# Designing an antibody against a Pseudonocardia HEAT repeat protein

The target, a HEAT repeat protein from Pseudonocardia: MRIRESEVAAAERLVERLVDRGDDEAVAELRALASRGDAYATEVLVAMSDPQTAEAVRARAHKGDRHAQDLVVEWLIDPGDPEAVPELRTYAEAGNGYAEEQLVRLLFHQGDEQAATELRARAEAGNSYAAILLVRLLFERGDQASVTELQALADAGDRYASTRLATLLTADRESGADS

The starting antibody Fv (heavy chain H: and light chain L:, each numbered sequentially; target residues carry no prefix): VH: QVQLVQSGAEVKKPGSSVKVSCKASGGNFKFSAISWVRQAPGQGLEWMGWIIFFNRATNYAQKFQGRVIITADESSNTAYMELNSLKSEDTAVYYCAKIALIGLEDPNSLVQFVIDIWGQGTMVTVSS VL: DIVLTQTPLSLPVSLGDQASISCRSSQSLLDFRGNSNLHWYLQKPGQSPKLLIYKASNRYSGVPDRFSGSGSGTDFTLKISRVEAEDLGVYFCSQITFNFRTTFGAGTKLELK

Predicted starting complex, target first:
Amino acid sequence: MRIRESEVAAAERLVERLVDRGDDEAVAELRALASRGDAYATEVLVAMSDPQTAEAVRARAHKGDRHAQDLVVEWLIDPGDPEAVPELRTYAEAGNGYAEEQLVRLLFHQGDEQAATELRARAEAGNSYAAILLVRLLFERGDQASVTELQALADAGDRYASTRLATLLTADRESGADS
Amino acid sequence: QVQLVQSGAEVKKPGSSVKVSCKASGGNFKFSAISWVRQAPGQGLEWMGWIIFFNRATNYAQKFQGRVIITADESSNTAYMELNSLKSEDTAVYYCAKIALIGLEDPNSLVQFVIDIWGQGTMVTVSS
Amino acid sequence: DIVLTQTPLSLPVSLGDQASISCRSSQSLLDFRGNSNLHWYLQKPGQSPKLLIYKASNRYSGVPDRFSGSGSGTDFTLKISRVEAEDLGVYFCSQITFNFRTTFGAGTKLELK
Repeated sequence: MRIRESEVAAAERLVERLVDRGDDEAVAELRALASRGDAYATEVLVAMSDPQTAEAVRARAHKGDRHAQDLVVEWLIDPGDPEAVPELRTYAEAGNGYAEEQLVRLLFHQGDEQAATELRARAEAGNSYAAILLVRLLFERGDQASVTELQALADAGDRYASTRLATLLTADRESGADS
Repeated sequence: QVQLVQSGAEVKKPGSSVKVSCKASGGNFKFSAISWVRQAPGQGLEWMGWIIFFNRATNYAQKFQGRVIITADESSNTAYMELNSLKSEDTAVYYCAKIALIGLEDPNSLVQFVIDIWGQGTMVTVSS
Repeated sequence: DIVLTQTPLSLPVSLGDQASISCRSSQSLLDFRGNSNLHWYLQKPGQSPKLLIYKASNRYSGVPDRFSGSGSGTDFTLKISRVEAEDLGVYFCSQITFNFRTTFGAGTKLELK
């Protein structure tokens, strides 16, 4: 391919001009470009919450299109939506590392028992980010069950758990002595 | 070139509502969003929500959910922010701001949105 | 959700000094291509904020080259190589996504002294 970079640059300038025009014809042209697979037009329309483009991109993401998955994760996931975790999980299990990163974050912020269970499972499967966030969740809870689990993790060699556990035990001695 | 012009200052009583307008001019705004941000005297910036002209999709900050309503009239390129059940702590300058697409010319810099143009601000004073 | 912590909150300077302002995010601001969605604004006294730096390190149109941004992920820095009188005001870091809300730092007041 001799002039692939020049063709990409020309397509990007077209999308920029259509966005600048912003009339109904420009919208129709952007939608036509997106329907033919233009990545830049698709990204603009997804970012602008175009319902038809969002639906099409989600359909492609569910079929395994990695770029479509990245766009869904970046622009279309609402962390407050009960379907956010299931959708992210689908992409993470398909091997999308960006989706797994965002899933693990969302689980940490939810912080309920089901979320902790999945963080734990992903940490045990070798996800180091999930292991870090599990330890943070247990540290922030600070209850007796969490201290017991942090101790078990520390005994198994988790250095972050050892550090956080030491902090908790020090804080407990200081707050409990005279208060 | 591109301008956002807001409605004038308002003095309101506690418990009432205010509706601030933001007229966009000097370009086409179909692929723009309008964000609303307030600043209490001597304080920092606090995001309230945004609306897209294209489809009137909205997103609200959790603090204002249920009290704020953001609307847009595409034919007049005007966005509105209505804040209900006003309290004295709602005394602030209210800004509208345009969210623009930046970085379209750089193949390594994706489409991204950033606030680039701000309205002049609307002082809303809530006092008894 | 995302918290942006600025330091310092007040930065007294003499004209001609170099100034450095820090912003830390409670979580990574990297997008799926590895760009950091962290932006810097200046609000001069009595004025609306103005964009200075977008995506951590890119100067917005018309911004002098004495302004530079650096950092990635969670830790970001704005530097002014030689402070001029028109640079005085409050600097905010900010992040924005359509799905995850806009967040501002508390601001850093750059002032003479």

Nothing here comes from a binding measurement, and every structure and outcome is a computed prediction.

## The light-chain loops and their heavy-chain partners

Design 1. What's the likely effect of L:Phe32→His?

Result: Likely a loss in binding, so the starting design remains the incumbent. In CDR-L1, L:Phe32 rests against His67, Asp70, Leu71, Glu74 and Tyr98. Histidine loses His67 and Leu71, and L:Asp31 ends up near the like-charged Glu74. The smaller, more polar ring probably fills this site less well.

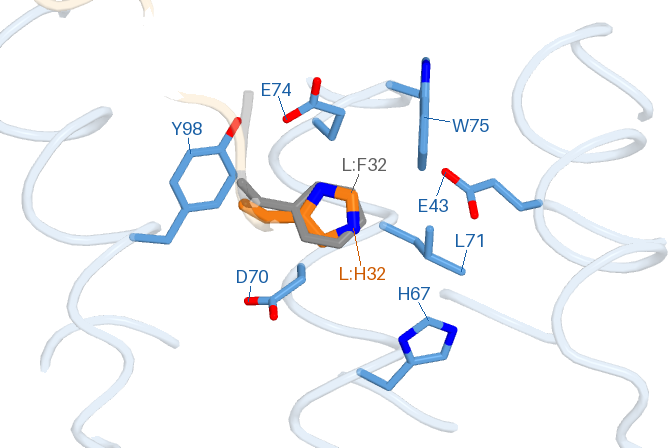
L:Phe32→His near His67, Asp70, Leu71, Glu74 and Tyr98, with the old side chain gray, the new one orange and target residues blue. Only one of the repeated predictions is pictured each time, with dashes for its possible hydrogen bonds; the text goes by what most predictions agree on, which may be fewer bonds.

Design 2. Characterise the predicted binding outcome of L:Ser28→Asp with L:Phe100→Ser.

Result: Essentially unchanged binding is predicted, and neither change is kept. L:Ser28 only grazes Arg105, whereas aspartate forms a salt bridge with it but sits close to Glu101. In CDR-L3, serine gives up the contact of L:Phe100 with Pro79. Gains and losses may cancel.

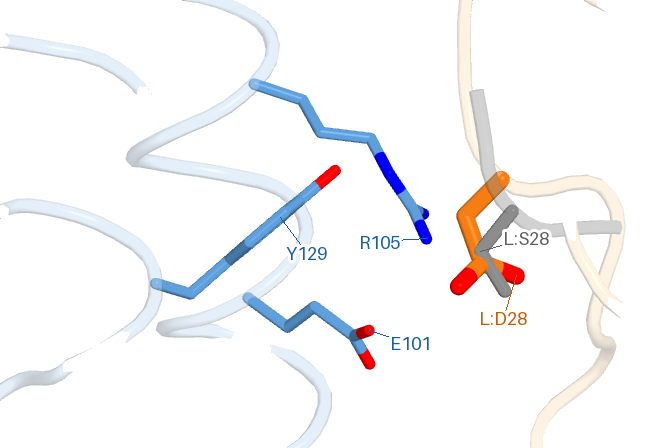
L:Ser28→Asp beside Glu101, Arg105 and Tyr129.

Design 3. Suppose H:Phe31→Leu and L:Phe98→Asn were introduced. What would happen to binding?

Result: Probably little change at all, and the incumbent stays. In CDR-H1, leucine keeps the phenylalanine's contacts with Val19, Gly22 and Val27 but misses Leu30. In CDR-L3, asparagine trades packing against Ala47 and Trp75 for a hydrogen bond to the Glu74 backbone. Neither ring seems essential at this stage.

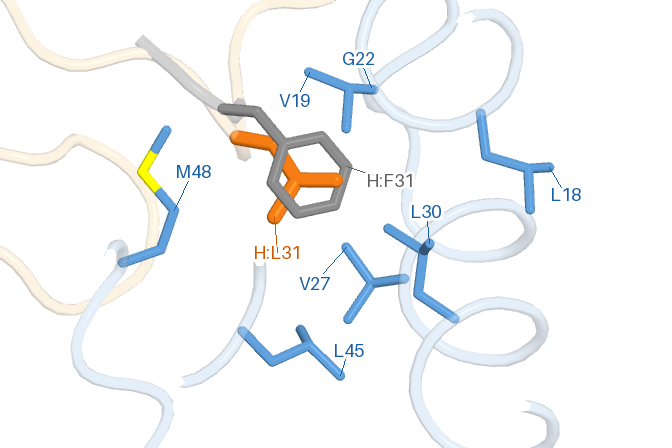
H:Phe31→Leu among Val19, Gly22, Val27 and Leu30.

Design 4. What's the likely effect of H:Leu110→Gln with L:Phe32→Leu?

Result: Likely a loss in binding, and both are dropped. In the incumbent, H:Leu110 of CDR-H3 touches Glu43, and L:Phe32 fills its site by Tyr98. The new complex cannot be placed reliably, so its contacts explain nothing. Design 1 makes the missing phenyl ring a suspect, but neither change is isolated.

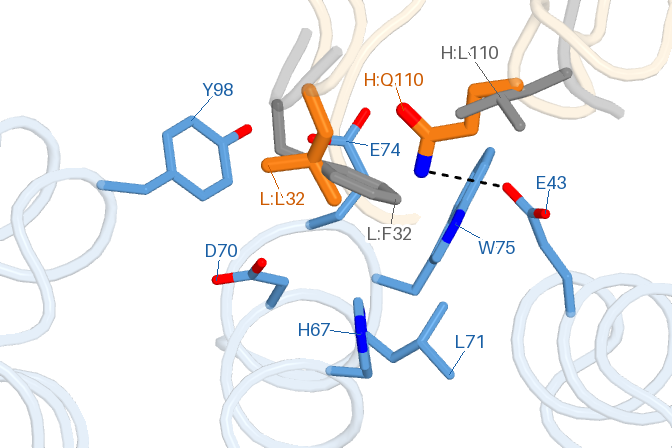
L:Phe32→Leu and H:Leu110→Gln, shown with Glu43, His67, Leu71, Glu74 and Tyr98.

## Around the heavy-chain loops

Design 5. Characterise the predicted binding outcome of H:Glu105→Arg.

Result: Improved binding is predicted, and this design becomes the incumbent. In CDR-H3, H:Glu105 presses against Glu16, putting like charges together. Arginine makes no lasting contact, so the gain probably comes from relieving that repulsion. A positive charge may also suit this acidic target more generally.

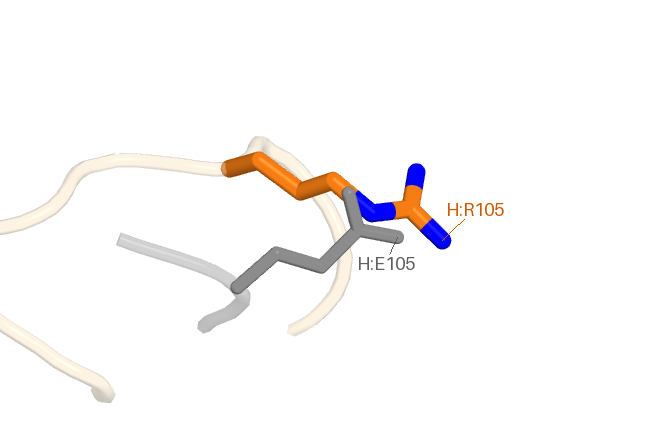
H:Glu105→Arg, with the old binder overlaid on the new pose and no target residue near enough to draw.

Design 6. Suppose H:Ser32→Gln were introduced. What would happen to binding?

Result: Probably very little, so serine stays. Neither residue at this CDR-H1 position holds a contact with the target, and the longer amide side chain apparently finds no partner.

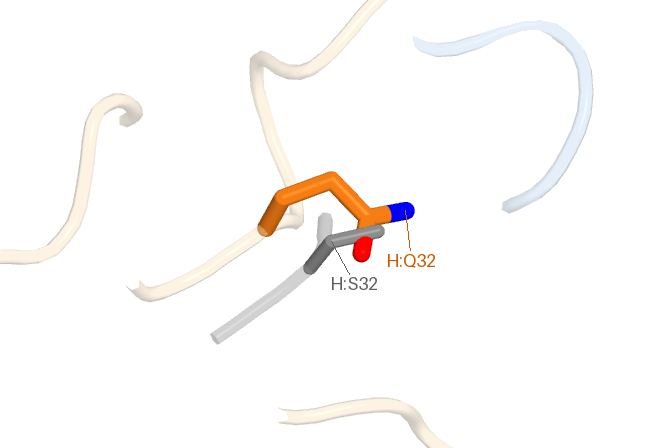
H:Ser32→Gln, with no target residue within drawing distance.

Design 7. What's the likely effect of H:Ala33→Ile?

Result: Likely no real change, and the incumbent stands. Alanine at this CDR-H1 position falls short of the target, while isoleucine reaches Met48. The pairing is suitably hydrophobic, but an added contact need not mean better predicted binding.

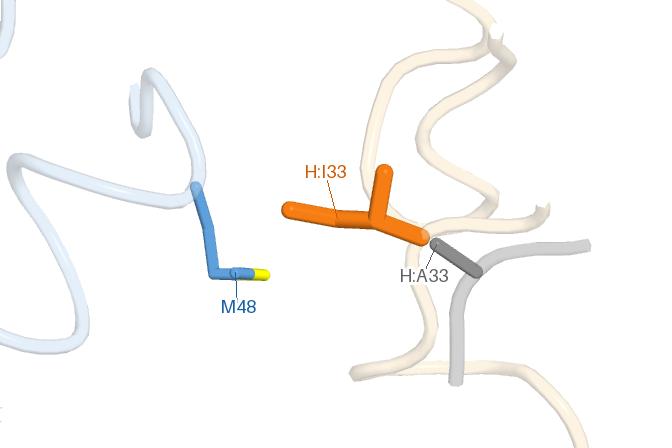
H:Ala33→Ile beside Met48.

Design 8. Characterise the predicted binding outcome of H:Ala57→Lys with L:Asn99→Gly.

Result: Improved binding is predicted, and both changes join H:Arg105 in the new incumbent. In CDR-H2, alanine only brushes Ser49, whereas lysine lies against it and forms a hydrogen bond. In CDR-L3, L:Asn99 has by now only a faint contact with Trp75, and glycine sits lightly by Ile77 and Pro79.

Elsewhere, H:Phe113 leaves Ala47 and L:Asp31 approaches Glu74. The new hydrogen bond may help, as may glycine's backbone freedom, but the credit cannot be divided.

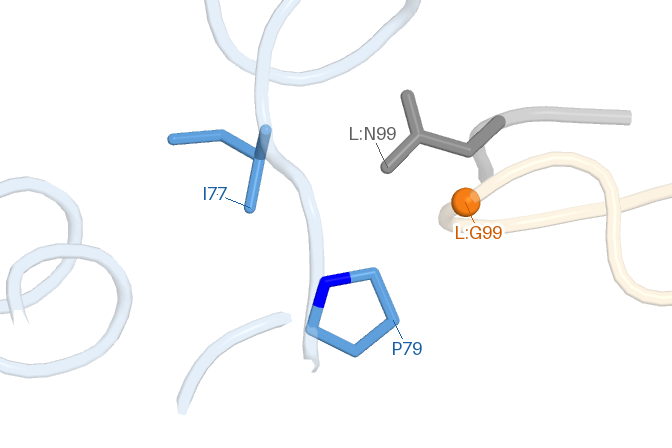
L:Asn99→Gly near Ile77 and Pro79, with the old binder overlaid on the new pose.

Design 9. Suppose H:Arg56→Gly were introduced. What would happen to binding?

Result: It would probably stay much the same, so arginine is retained. Although both its neighbours in CDR-H2 engage the target, neither arginine nor glycine does so here. Positive charge alone does not appear to help at every position.

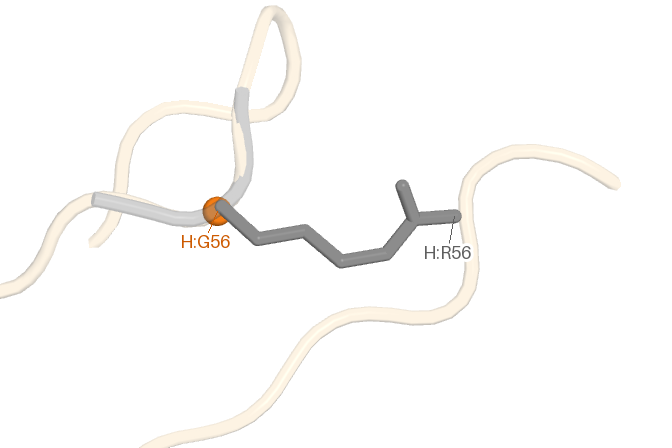
H:Arg56→Gly, with no target residue close enough to show.

## CDR-H3 and the adjoining light chain

Design 10. What's the likely effect of H:Ala33→Ile with H:Phe113→Tyr?

Result: Likely a loss in binding, and neither is kept. Isoleucine again reaches Met48, and tyrosine adds Ala47 and Met48 to the contact H:Phe113 makes with Trp75. However, other CDR-H3 contacts disappear: H:Leu101 with Met48, H:Ile102 with Val19, and H:Val111 with Val44.

Isoleucine alone was neutral on the previous incumbent. That casts suspicion on the tyrosine hydroxyl, or on the two larger side chains crowding the loop together.

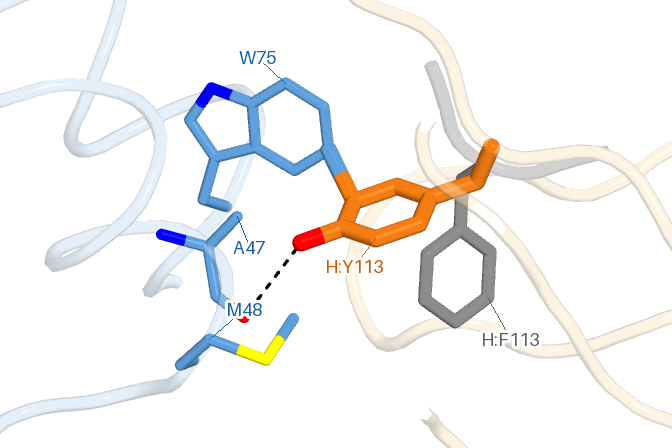
H:Phe113→Tyr beside Ala47, Met48 and Trp75.

Design 11. Characterise the predicted binding outcome of L:Thr97→Tyr.

Result: Binding is predicted to be about the same, so threonine stays. In CDR-L3, L:Thr97 already forms a hydrogen bond with Arg105. Tyrosine keeps that bond, adds one to Gln102 and leans against both residues. The contacts do not explain why this brings no gain.

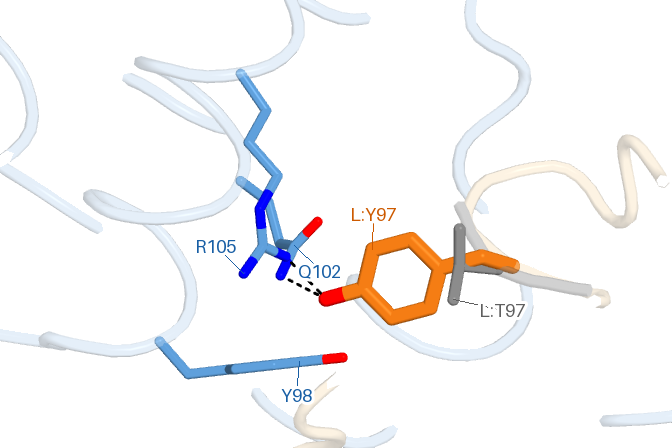
L:Thr97→Tyr near Tyr98, Gln102 and Arg105.

Design 12. Suppose H:Ile99→Gly and H:Phe113→Tyr were introduced. What would happen to binding?

Result: It would probably weaken, and the incumbent holds. Neither residue at H:99 engages the target, and tyrosine simply keeps the Trp75 contact. Despite some new contacts elsewhere, H:Lys57 loses its hydrogen bond to Ser49, H:Phe31 leaves Val44, and H:Ile102 again leaves Val19.

Tyrosine at H:113 now features in two predicted losses, though never alone. Glycine could also loosen the base of CDR-H3.

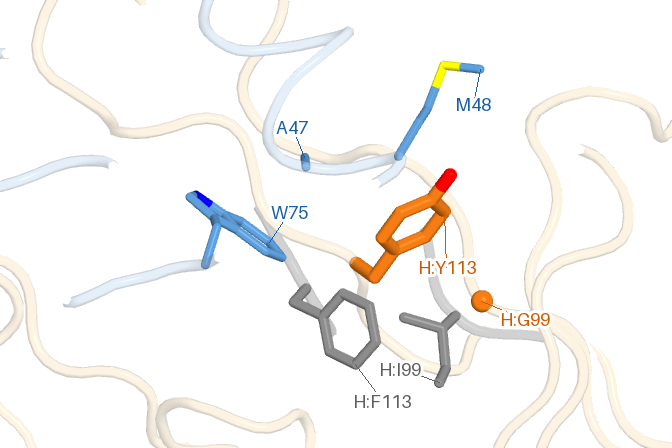
H:Phe113→Tyr and H:Ile99→Gly, shown with Ala47, Met48 and Trp75.

Design 13. What's the likely effect of H:Leu110→Pro?

Result: Likely no real change, and leucine remains. In this incumbent, H:Leu110 lies against Glu12, Val15, Glu16 and Tyr40, and proline gives up all of them. This partly polar patch may contribute little, or proline's rigidity may offset the loss.

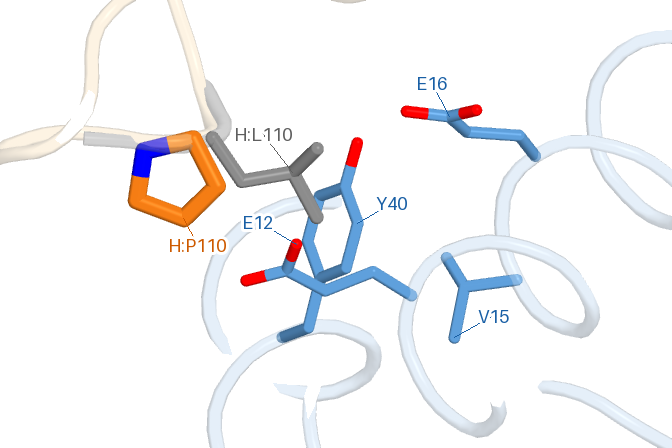
H:Leu110→Pro near Glu12, Val15, Glu16 and Tyr40.

## CDR-L1 and the loops around Met48

Design 14. Characterise the predicted binding outcome of L:Ser28→Thr with L:Gly99→Glu.

Result: Impaired binding is predicted, and both are discarded. L:Ser28 is more engaged than it was at the start, hydrogen-bonding to Glu101 and, through its backbone, to Arg105 and Tyr129. Threonine keeps only the Arg105 bond and merely touches Glu101.

Glutamate at L:99 just skims Pro79, while adding negative charge and removing glycine's flexibility. Either change could be responsible.

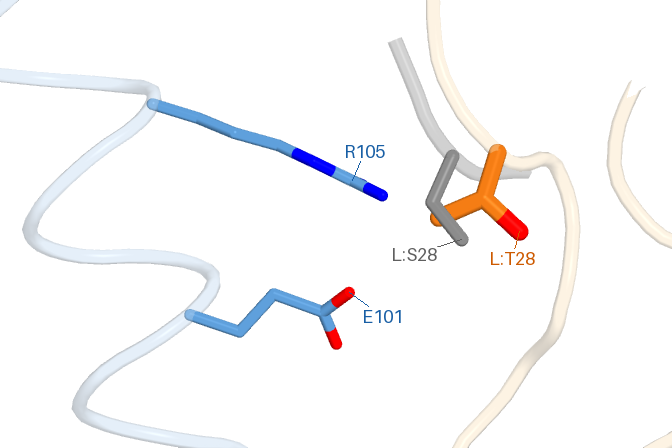
L:Ser28→Thr beside Glu101 and Arg105.

Design 15. Suppose H:Leu101→Val and L:Leu30→Met were introduced. What would happen to binding?

Result: Probably little change at all, so the incumbent stays. Valine preserves the CDR-H3 contact with Met48. In CDR-L1, leucine only brushes Tyr98 and Gln102, and methionine only Tyr98. Both swaps keep the hydrophobic character, which is plausibly all these positions need.

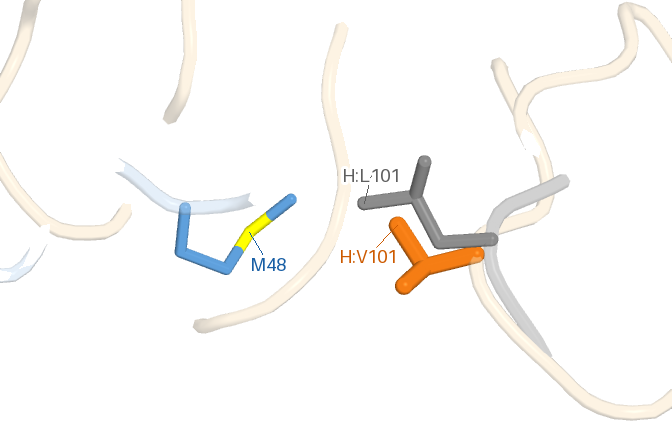
H:Leu101→Val beside Met48.

Design 16. What's the likely effect of H:Asn55→Asp?

Result: Likely a loss in binding, and asparagine is kept. In CDR-H2, H:Asn55 forms hydrogen bonds with the backbone of Met48 and Ser49, whereas aspartate hardly reaches them. An amide can donate hydrogen bonds to backbone carbonyls and a carboxylate cannot, which probably explains the loss.

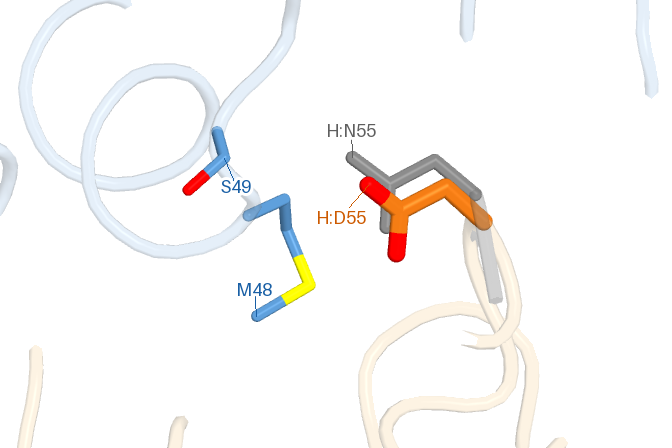
H:Asn55→Asp beside Met48 and Ser49.

## The whole interface

The best overall is design 8, which carries H:Glu105→Arg, H:Ala57→Lys and L:Asn99→Gly. Its predicted binding is far better than that of the starting design, although the modelled interface is only moderately confident.

Its sequence: VH: QVQLVQSGAEVKKPGSSVKVSCKASGGNFKFSAISWVRQAPGQGLEWMGWIIFFNRKTNYAQKFQGRVIITADESSNTAYMELNSLKSEDTAVYYCAKIALIGLRDPNSLVQFVIDIWGQGTMVTVSS VL: DIVLTQTPLSLPVSLGDQASISCRSSQSLLDFRGNSNLHWYLQKPGQSPKLLIYKASNRYSGVPDRFSGSGSGTDFTLKISRVEAEDLGVYFCSQITFGFRTTFGAGTKLELK

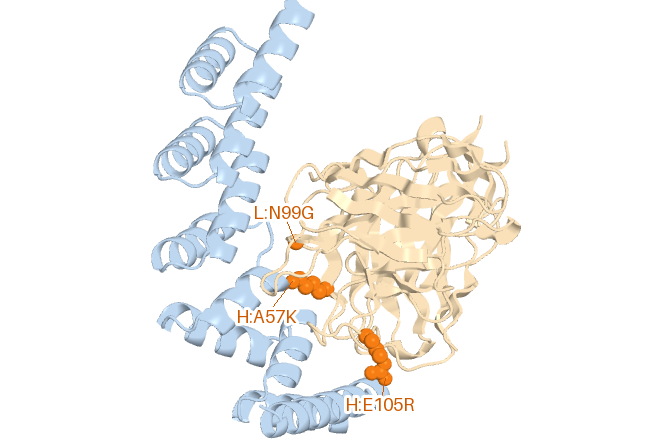
The final complex, with the target pale blue, the binder pale orange and side chains that differ from the start as orange spheres.

The predictions favor a binder that covers the target's hydrophobic surface. H:Phe31, H:Ile52, H:Phe54 and H:Leu101 gather around Met48, with H:Phe31 also covering Val19, Val27 and Leu30. H:Val111, H:Phe113 and L:Phe100 meet Trp75. Somewhat smaller hydrophobic residues seem tolerated at H:31 and H:101, while phenylalanine looks the safer choice at H:113 and is preferred at L:32, by His67 and Tyr98.

Among polar positions, the predictions favor a hydrogen-bond donor at H:55 for the Met48 and Ser49 backbone. They also support lysine at H:57 with glycine at L:99, tested only as a pair, and keeping serine at L:28 between Glu101 and Arg105. L:Arg33 supplies a salt bridge to Glu43, though it was never varied.

What the predictions most clearly discourage is negative charge at H:105, near Glu16, or at H:55. Extra bulk at H:33 or L:97 adds contacts with no expected gain, and the substitutions tried singly at H:32, H:56 and H:110 make little predicted difference.